# Designing a minibinder against an FMN-binding domain-containing protein

The target is an FMN-binding domain-containing protein from Cetobacterium; the sequence shown may be one domain of it.

Target sequence: MKKILIFSFLISTLTFSSESIGVGKDDKYGYEIKLKLEKDSNGKIKNIEILEDNTKKSISRKALPKLIAEAKIKNSADIDSIAGATYTSDVFKKALKAALENTK

Starting binder: DDEEEEEEEEELEEEEGRVEHFFNKLEDALESGEAPRMVDKALKFIKRVAEKYPELIPIMKGLLLSLYSSFENEENKKIAEKLLKFLEKYQ

This is the structural model for those sequences.
């Protein structure tokens, strides 16, 4: 009587998100944004969390969600600036670019 | 003249950045209770920008509406309204 060896494959779905930190600064007025970037296993932008925003004013509070949304859609830091939020847009783009370069 | 148009666009972008920076400072001053000094400065700034850069009038209006909606303090809302009414003179 042959014994049947049953190989059970435990397929553990290890979802590795890469995380990185990016900082963008402005030389003229000292605006600074620090963000955490999460990428999925395919290298797509999964989440962008604002860790620090040294203005914390209505302009950045309204602009940053729009910038995050466009960056996720385009999967890129090469996004349009928000009208009236030029410095916020520039330091966000710099921070995201730095975070993207850190994740390889 | 393409070169002249490019210089004018750069000046407008630089002024747009100064508008952002000024309005951040205005909001900070209003939150800290220094409103009387900043209202006169805001009126002068809005006048100067509106006269030289009328393209920025809609941007300043949008920023003032944003400040109005974000303020919980009624005195600060009234200041934002005053600045909006002043800006209407240039539309």
């Amino acid at each position: 009587m042959k014994k049947i060896l049953i190989f059970s494959f435990l397929i553990s779905t290890l979802t590795f998100s890469s995380e990185s930190i990016g900082v963008g600064k402005d030389d003229k007025y000292g605006y600074e944004i620090k963000l955490k970037l999460e990428k999925d296993s395919n290298g797509k932008i999964k989440n962008i969390e604002i860790l620090e925003d040294n203005t914390k004013k209505s302009i950045s509070r309204k602009a940053l969600p729009k910038l995050i949304a466009e960056a996720k859609i385009k999967n890129s830091a090469d996004i349009d600036s928000i009208a009236g939020a030029t410095y916020t847009s520039d330091v966000f783009k710099k921070a995201l670019k730095a975070a993207l370069e850190n994740t390889k | 003249d393409d070169e002249e148009e490019e210089e004018e666009e750069e000046e407008l972008e630089e002024e747009e950045g100064r508008v952002e920076h000024f309005f951040n400072k205005l909001e900070d001053a209003l939150e800290s209770g220094e409103a009387p000094r900043m209202v006169d400065k805001a009126l002068k700034f809005i006048k100067r920008v509106a006269e030289k850069y009328p393209e920025l009038i809609p941007i300043m209006k949008g920023l003032l509406l944003s400040l109005y909606s974000s303020f919980e303090n009624e005195e600060n809302k009234k200041i934002a309204e005053k600045l909006l009414k002043f800006l209407e003179k240039y539309q």

Every structure and every outcome below is computed, a judgment of predicted interface quality that no experiment has tested.

## E to Q at position 20, D to E at position 28, L to Q at position 63

What happens when two acids and a leucine change together? In the starting design, the first baseline, the binder's E20 sits mid-helix 1. It packs on the target's I59, A85 and Y87 and hydrogen-bonds to T88 and to the backbone of T86, Y87 and T88. D28, further along that helix, pairs with the target's K57, and L63 on helix 3 packs on the target's I59.

The set ranks far worse, so the baseline stays. Q20 loses its packing on I59 and its bond to the T88 backbone, while E28 keeps the salt bridge to K57. Q63 still packs on I59 and adds a bond to the G84 backbone. The loss of negative charge at position 20 may matter, but the round cannot separate the three changes.

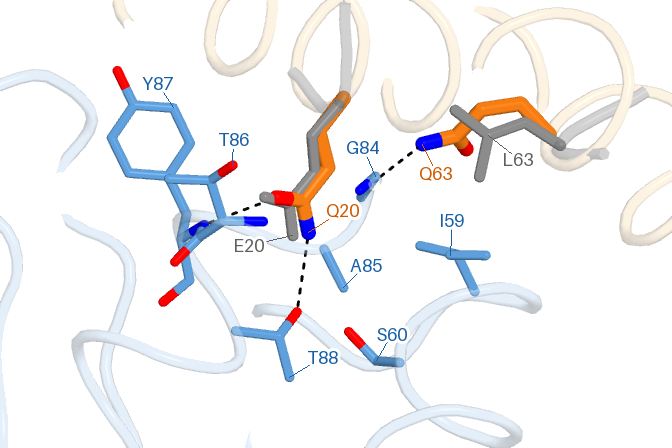
Close-up of E to Q at position 20 and L to Q at position 63, with the old side chains gray, the new ones orange and target residues including I59, G84, T86, Y87 and T88 blue. Throughout, dashed lines are the polar contacts of just the one model drawn; the text goes by what most predictions agree on, which may be fewer bonds.

## E to V at position 27, E to P at position 31, I to V at position 59

Can the far end of helix 1 do without its acids? The binder's E27 packs on the target's K57, hydrogen-bonds to the side chain and backbone of S58, and forms a salt bridge with R61. E31, one turn on, pairs with K57. The binder's I59, on helix 3, makes only marginal contact with G84.

The calculation strongly disfavors the trio, and the baseline is unchanged. The model finds no reliable placement for this variant, so there are no new contacts to read. Valine and proline carry no charge to offer K57 and R61, which is a likely part of the problem.

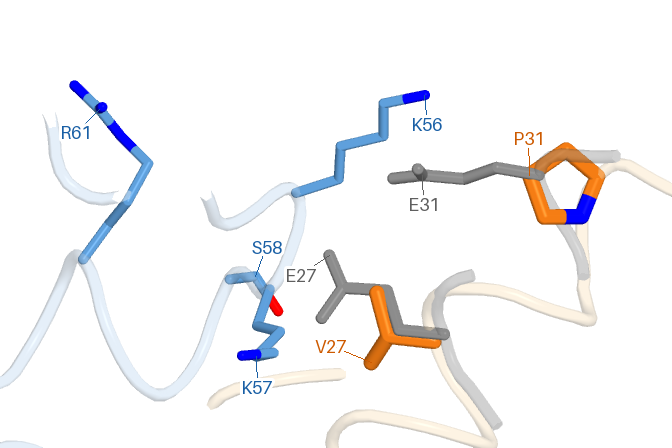
Close-up of E to V at position 27 and E to P at position 31, with the target's K56, K57, S58 and R61.

## R to E at position 18

What if a positive residue near a positive patch becomes negative? R18, on helix 1, lies close to the target's K28, and the two carry like charges.

This single change ranks better and becomes the new baseline. E18 forms a salt bridge with K28, hydrogen-bonds to Y29 and packs on it. Replacing a like charge with an opposite one probably contributes to the predicted gain.

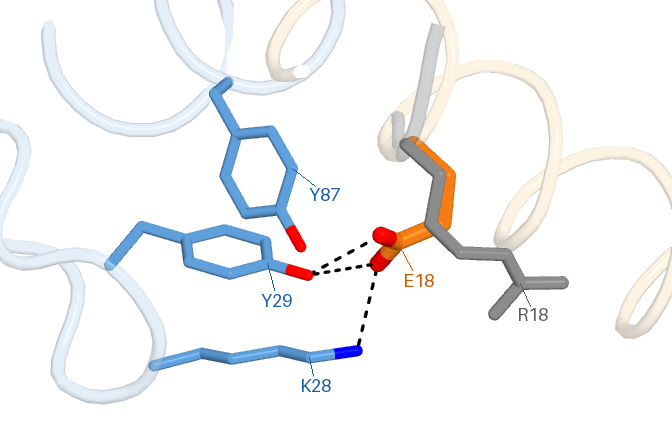
Close-up of R to E at position 18, with the target's K28, Y29 and Y87.

## D to S at position 1, S to D at position 66, A to I at position 80

Does helix 3 have room for another charge? S66 hydrogen-bonds to the target's K62 and packs on it. The other two positions, D1 in the loop at the start of the chain and A80 on helix 4, have no steady contact with the target.

Predicted affinity rises, and all three changes are carried forward. D66 now forms a salt bridge with K62, S1 and I80 still touch nothing steadily, and D28 loses its packing on K57. An acid facing a lysine is a sensible source of the gain, though the other two changes were never tested apart from it.

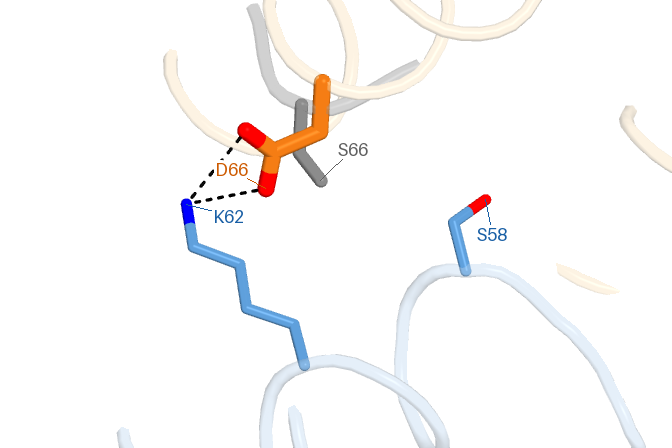
Close-up of S to D at position 66, with the target's S58 and K62.

## H to F at position 21

How much of histidine's role can another aromatic ring fill? On helix 1, H21 packs on the target's Y29 and Y31 and also hydrogen-bonds to Y31.

Phenylalanine ranks far worse, and the baseline holds. F21 still packs on both tyrosines, but the hydrogen bond to Y31 is gone, and E18 no longer packs on Y29. Since this is the only change, the lost polar contact is the likeliest reason: the ring alone does not seem to be enough.

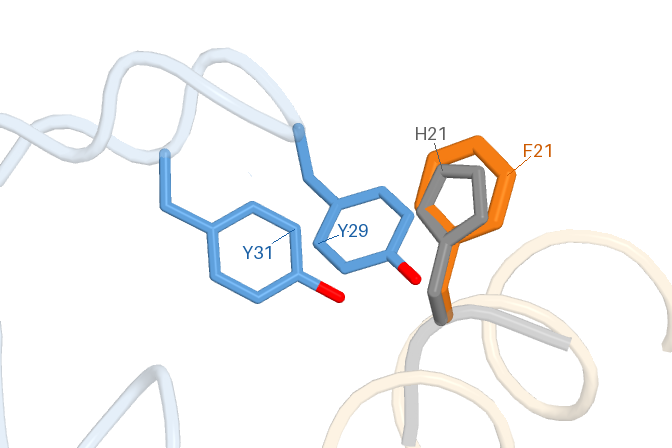
Close-up of H to F at position 21, with the target's Y29 and Y31.

## E to R at position 13, E to D at position 16

What do a reversed charge and a shortened acid do near the start of the interface? E13, on helix 1, only grazes the target's T86. E16 packs on G84 and hydrogen-bonds to its backbone.

The pair is favored by the calculation and becomes the baseline. R13 packs on T86 and forms a salt bridge with D90. D16 packs on A83 and hydrogen-bonds to T86 and to the backbone of G84 and T86. Both residues gain contacts, and arginine's charge suits D90, but the credit has to be shared.

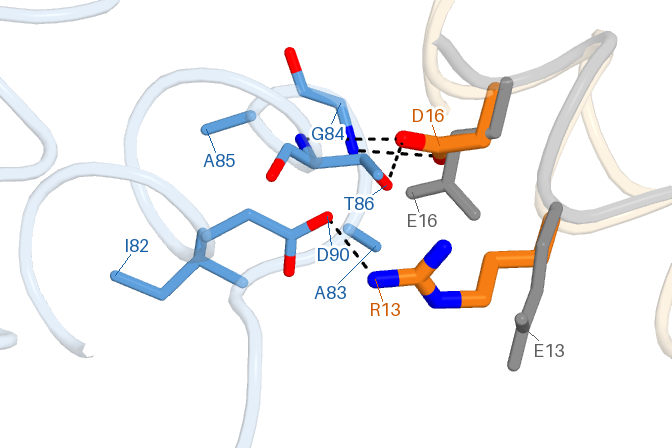
Close-up of E to R at position 13 and E to D at position 16, with the target's I82, A83, G84, A85, T86 and D90.

## E to Y at position 18, E to D at position 20, L to R at position 63

Can three contact positions change at once? E18 holds K28 and Y29, E20 keeps its packing and its bonds around T86, Y87 and T88, and L63 packs on the target's I59.

This is a large predicted loss, so nothing is kept. No dependable pose emerges, and the new contacts stay unknown. One plausible factor is the arginine at 63, which puts a charge where a greasy side chain had met I59, but the round cannot single it out.

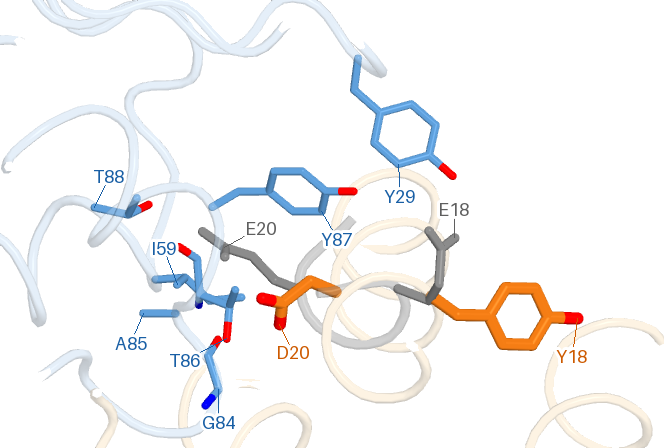
Close-up of E to D at position 20 and E to Y at position 18, with the variant laid onto the earlier design's pose beside target residues including Y29, I59, T86, Y87 and T88.

## H to S at position 21

If the ring goes but a polar group stays, is that enough? H21 still packs on the target's Y29 and Y31 and hydrogen-bonds to Y31.

Serine ranks far worse, and the baseline remains. S21 packs on Y29 only, having lost all contact with Y31. S70 on helix 3 also loses its hydrogen bond to the target's S58. Serine is probably too small to replace what histidine does at Y31.

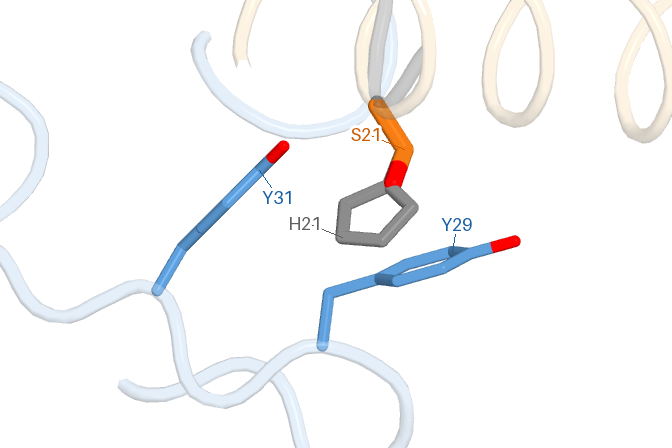
Close-up of H to S at position 21, with the target's Y29 and Y31.

## E to I at position 27, L to Q at position 63

Would a greasy side chain serve at position 27 while helix 3 takes a polar one? E27 packs on K57 and S58, hydrogen-bonds to S58 and its backbone, and pairs with R61. L63 packs on the target's I59.

Predicted affinity falls steeply, and the baseline stands. I27 keeps only its packing on K57. Q63 still packs on I59, and E31 loses its salt bridge with K57. Isoleucine cannot pair with R61 or hydrogen-bond to S58, which likely hurts, though Q63 may share the blame.

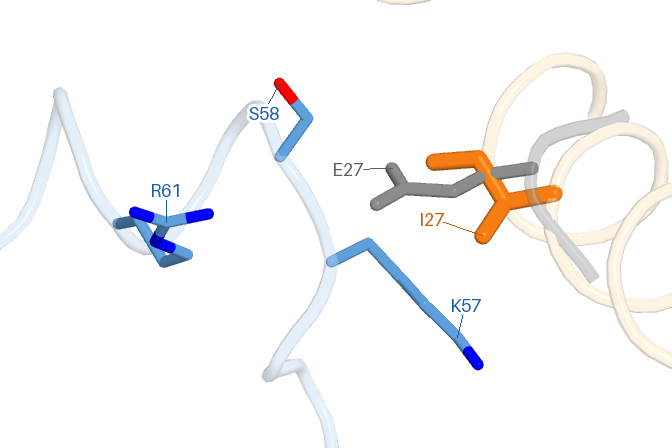
Close-up of E to I at position 27, with the target's K57, S58 and R61.

## D to N at position 2, I to V at position 59, K to R at position 78

Do mild swaps register at all? The binder's I59, on helix 3, now packs on the target's A83. D2 on helix 1 and K78 on helix 4 have no steady contact.

The set ranks about the same, so the baseline is kept. V59 still packs on A83, and the other two still touch nothing steadily. Valine is nearly as greasy as isoleucine, which fits the flat result.

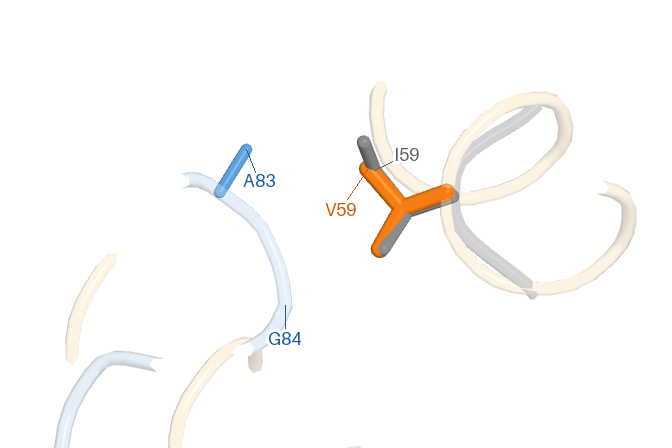
Close-up of I to V at position 59, with the target's A83 and G84.

## R to K at position 13, E to N at position 20, D to Y at position 28

How closely must the charged residues of helix 1 be matched? R13 packs on T86 and pairs with D90, E20 makes its network around T86, Y87 and T88, and D28 forms a salt bridge with K57.

The calculation disfavors the trio by a wide margin, and the baseline does not move. K13 keeps the packing but not the salt bridge. N20 keeps its packing and its backbone bonds but loses the one to the T88 side chain. Y28 packs on K57 without pairing with it. Weakened charge pairing is a fair inference, with no way to divide it among the three.

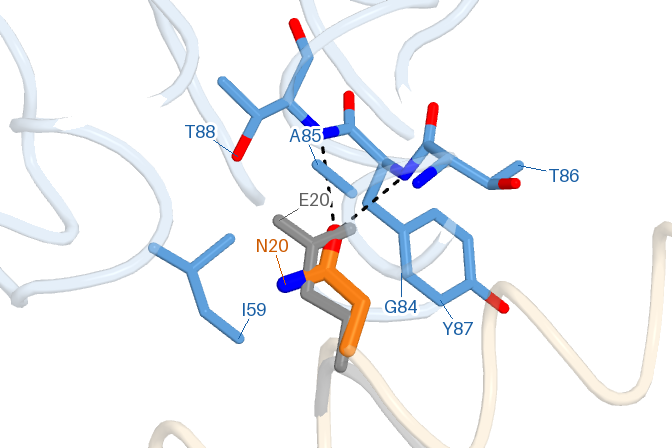
Close-up of E to N at position 20, with the target's I59, G84, A85, T86, Y87 and T88.

## R to N at position 13, E to D at position 27, D to Q at position 66

What if each of three charged contacts is shortened or neutralized? R13 pairs with D90, E27 with R61 and D66 with K62; E27 also hydrogen-bonds to S58 and its backbone.

The result is a large predicted loss, and the baseline stays put. N13 has no steady contact. D27 keeps its bonds to S58 but no longer reaches R61. Q66 packs on K62 and bonds to the S58 backbone. All three salt bridges are gone, which probably explains much of the drop.

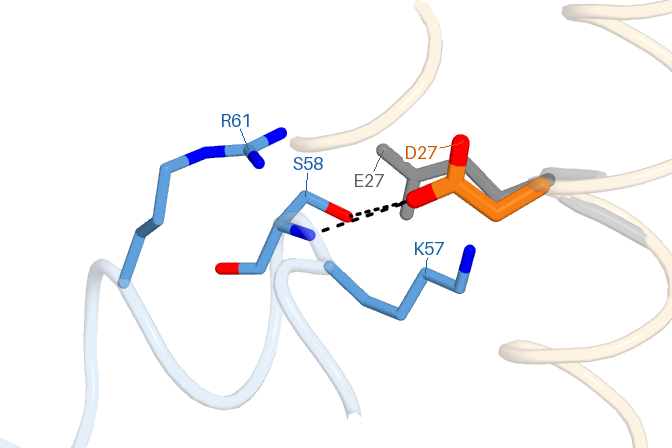
Close-up of E to D at position 27, with the target's K57, S58 and R61.

## E to S at position 18, E to H at position 20, L to F at position 63

Can smaller, aromatic or bulkier groups take over these spots? E18 pairs with K28 and bonds to Y29, E20 anchors the stretch from T86 to T88, and L63 packs on the target's I59.

The combination ranks far worse and is dropped. The prediction never settles on a trustworthy pose, so the contacts cannot explain the result. Removing two acids at once is a reasonable suspect, with phenylalanine's part unresolved.

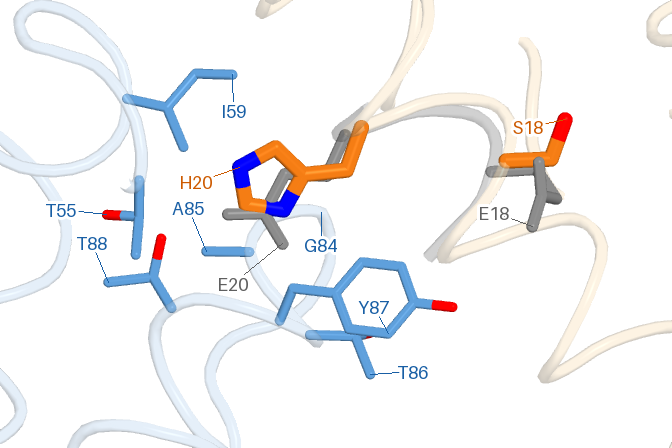
Close-up of E to H at position 20 and E to S at position 18, with target residues including T55, I59, T86, Y87 and T88.

## R to T at position 13, E to M at position 18, L to S at position 67

What remains if two charged contacts become uncharged? R13 packs on T86 and pairs with D90, E18 holds K28 and Y29, and L67 on helix 3 only brushes the target's S58.

Predicted affinity drops sharply, leaving the baseline as it was. T13 still packs on T86 but has no bridge to D90. M18 retains only a faint touch on Y87, and S67 is as marginal as L67 was. E27 also loses its salt bridge with R61. Fewer charge pairs is the simplest reading, shared among the changes.

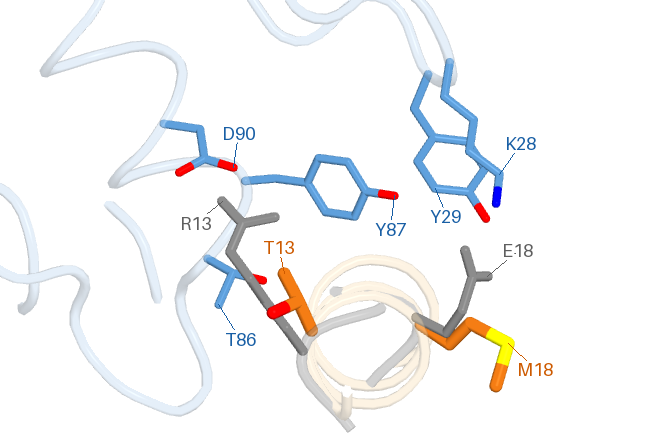
Close-up of E to M at position 18 and R to T at position 13, with the target's K28, Y29, T86, Y87 and D90.

## E to Q at position 20, H to Y at position 21

Could a neutral twin of glutamate work beside a polar aromatic? E20 holds T86, Y87 and T88, and H21 packs on Y29 and Y31 while bonding to Y31.

The pair ranks far worse, and the baseline persists. Q20 keeps its hydrogen bonds but no longer packs on Y87. Y21 packs on Y29 and loses Y31 entirely. The missing contact with Y31 is a likely contributor, alongside the lost charge at 20.

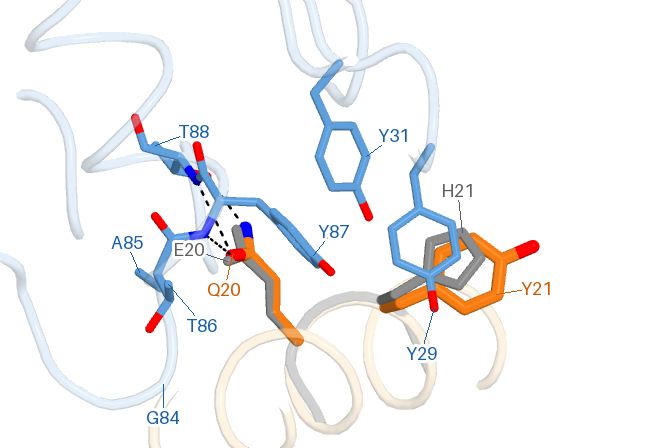
Close-up of E to Q at position 20 and H to Y at position 21, with the target's Y29, Y31, G84, A85, T86, Y87 and T88.

## E to K at position 27, E to R at position 31

What does flipping two charges do at the end of helix 1? E27 pairs with R61 and bonds to S58, while E31 pairs with K57.

The calculation rejects the pair by a large margin, so the baseline is untouched. The binder's pose shifts, K27 keeps only packing on S58, and R31 has no steady contact. Positive side chains facing K57 and R61 should repel them, a likely cause of the loss.

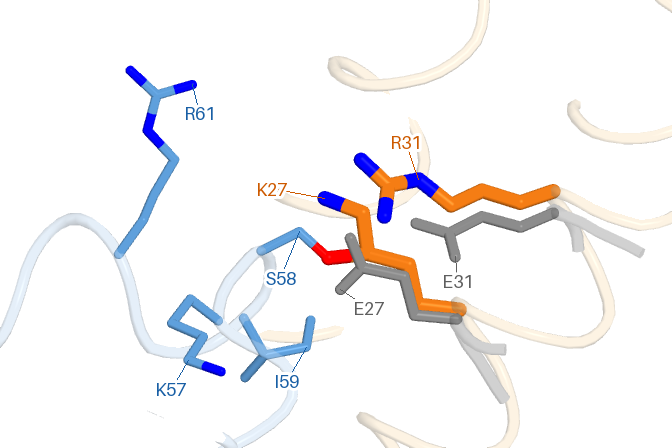
Close-up of E to K at position 27 and E to R at position 31, with the target's K57, S58, I59 and R61.

## E to D at position 20

Is the charge at position 20 sufficient if the side chain is shorter? E20 packs on I59, A85 and Y87 and hydrogen-bonds to T88 and to the backbone of T86, Y87 and T88.

Aspartate alone brings a large predicted loss, and the baseline stays. No reliable pose results, so the new contacts are unknown. The charge is the same, which makes the shorter reach the likely culprit.

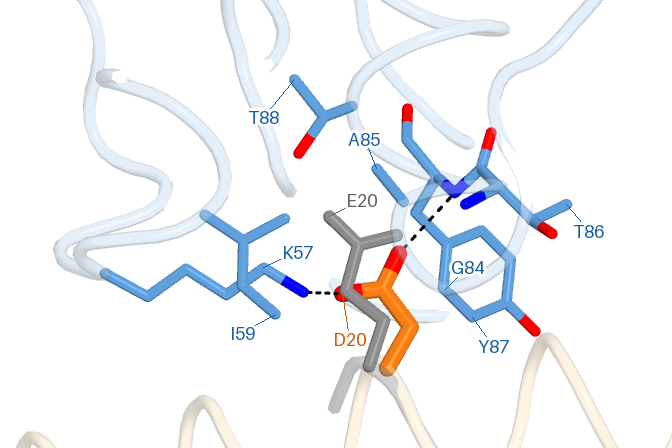
Close-up of E to D at position 20, with the target's K57, I59, G84, A85, T86, Y87 and T88.

## D to Y at position 16, E to Y at position 27, D to W at position 28

Can large aromatics replace three acids on helix 1? D16 packs on A83 and bonds to T86 and the backbone of G84 and T86, E27 holds S58 and R61, and D28 pairs with K57.

This set ranks far worse and is not kept. Y16 barely meets A83 and T86. Y27 packs on K57, S58 and I59, and W28 packs on K57, but their salt bridges are gone. R13 loses both T86 and D90. The added packing apparently does not make up for the lost polar contacts.

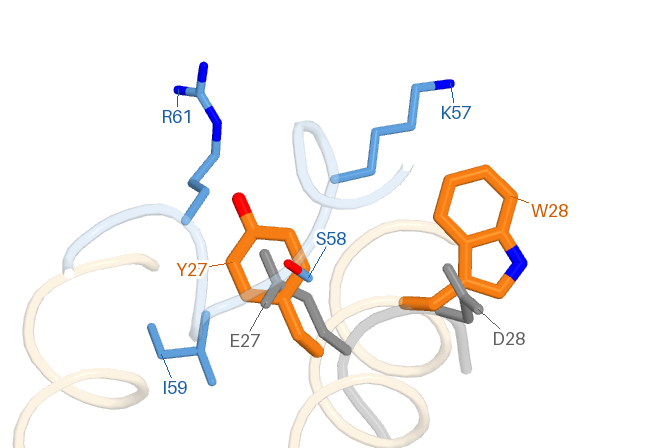
Close-up of E to Y at position 27 and D to W at position 28, with the target's K57, S58, I59 and R61.

## E to K at position 18, A to S at position 50, K to E at position 82

Does a positive charge next to K28 matter now? E18 pairs with K28 and both bonds to and packs on Y29. A50 on helix 2 and K82 on helix 4 have no steady contact.

The ranking is about level, so the baseline is retained. K18 only grazes K28, Y29 and Y87, and the other two still make no steady contact. The lost contacts would suggest a drop, so they do not explain this result.

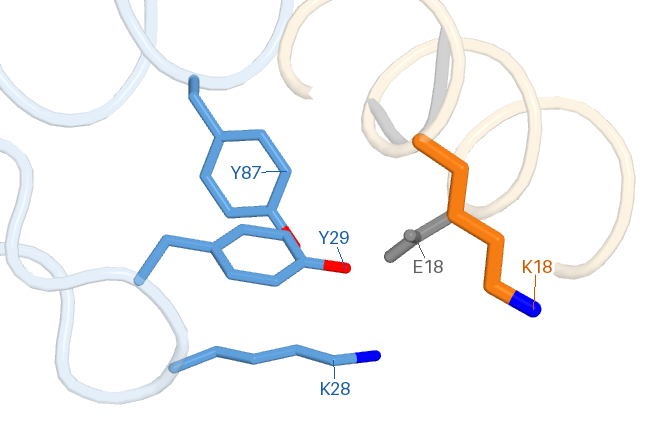
Close-up of E to K at position 18, with the target's K28, Y29 and Y87.

## The design that stands at the end

Which design comes out best overall? It is the baseline set by R13 and D16, which also carries E18, S1, D66 and I80, and it ranks far better than the start.

Final binder: SDEEEEEEEEELREEDGEVEHFFNKLEDALESGEAPRMVDKALKFIKRVAEKYPELIPIMKGLLLDLYSSFENEENKKIIEKLLKFLEKYQ

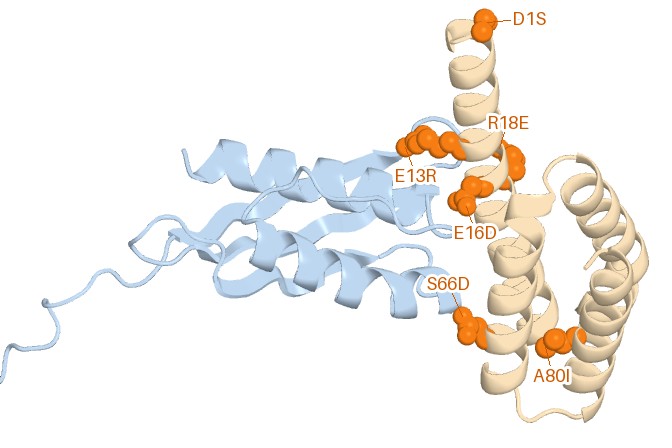
The whole final complex, with the target pale blue, the binder pale orange and the side chains that differ from the start shown as orange spheres.

## What this target wants from a binder

Which positions carry the interface? Mostly one face of helix 1, from R13 to E31, with support from helix 3. The target offers K28, K57, R61 and K62 as positive partners, and the predictions favor acids opposite them.

The clearest lessons come from single changes. Position 20 wants glutamate: aspartate alone fails, and glutamine, asparagine and histidine fail in company. Position 21 wants histidine, since phenylalanine and serine each fail alone, and every replacement tried loses the hydrogen bond to Y31.

Position 27 also appears to want glutamate. Valine, isoleucine, aspartate, lysine and tyrosine all rank far worse there, though always alongside other changes. Acids at 28, 31 and 66 suit the lysines they face, on similarly shared evidence. Position 13 seems to want arginine for D90, and aspartate at 16 fits near T86, but the two arrived together.

Position 18 is less settled. Glutamate beats arginine, yet lysine, tested with two changes away from the interface, ranks level. At position 63 leucine is the safe choice, since glutamine, arginine and phenylalanine appear only in losing sets. Valine for isoleucine at 59 looks tolerable.

What should be avoided? The predictions speak against shortening E20, removing H21's bond to Y31, placing positive charge opposite K57 and R61, and trading helix 1's acids for greasy or aromatic bulk.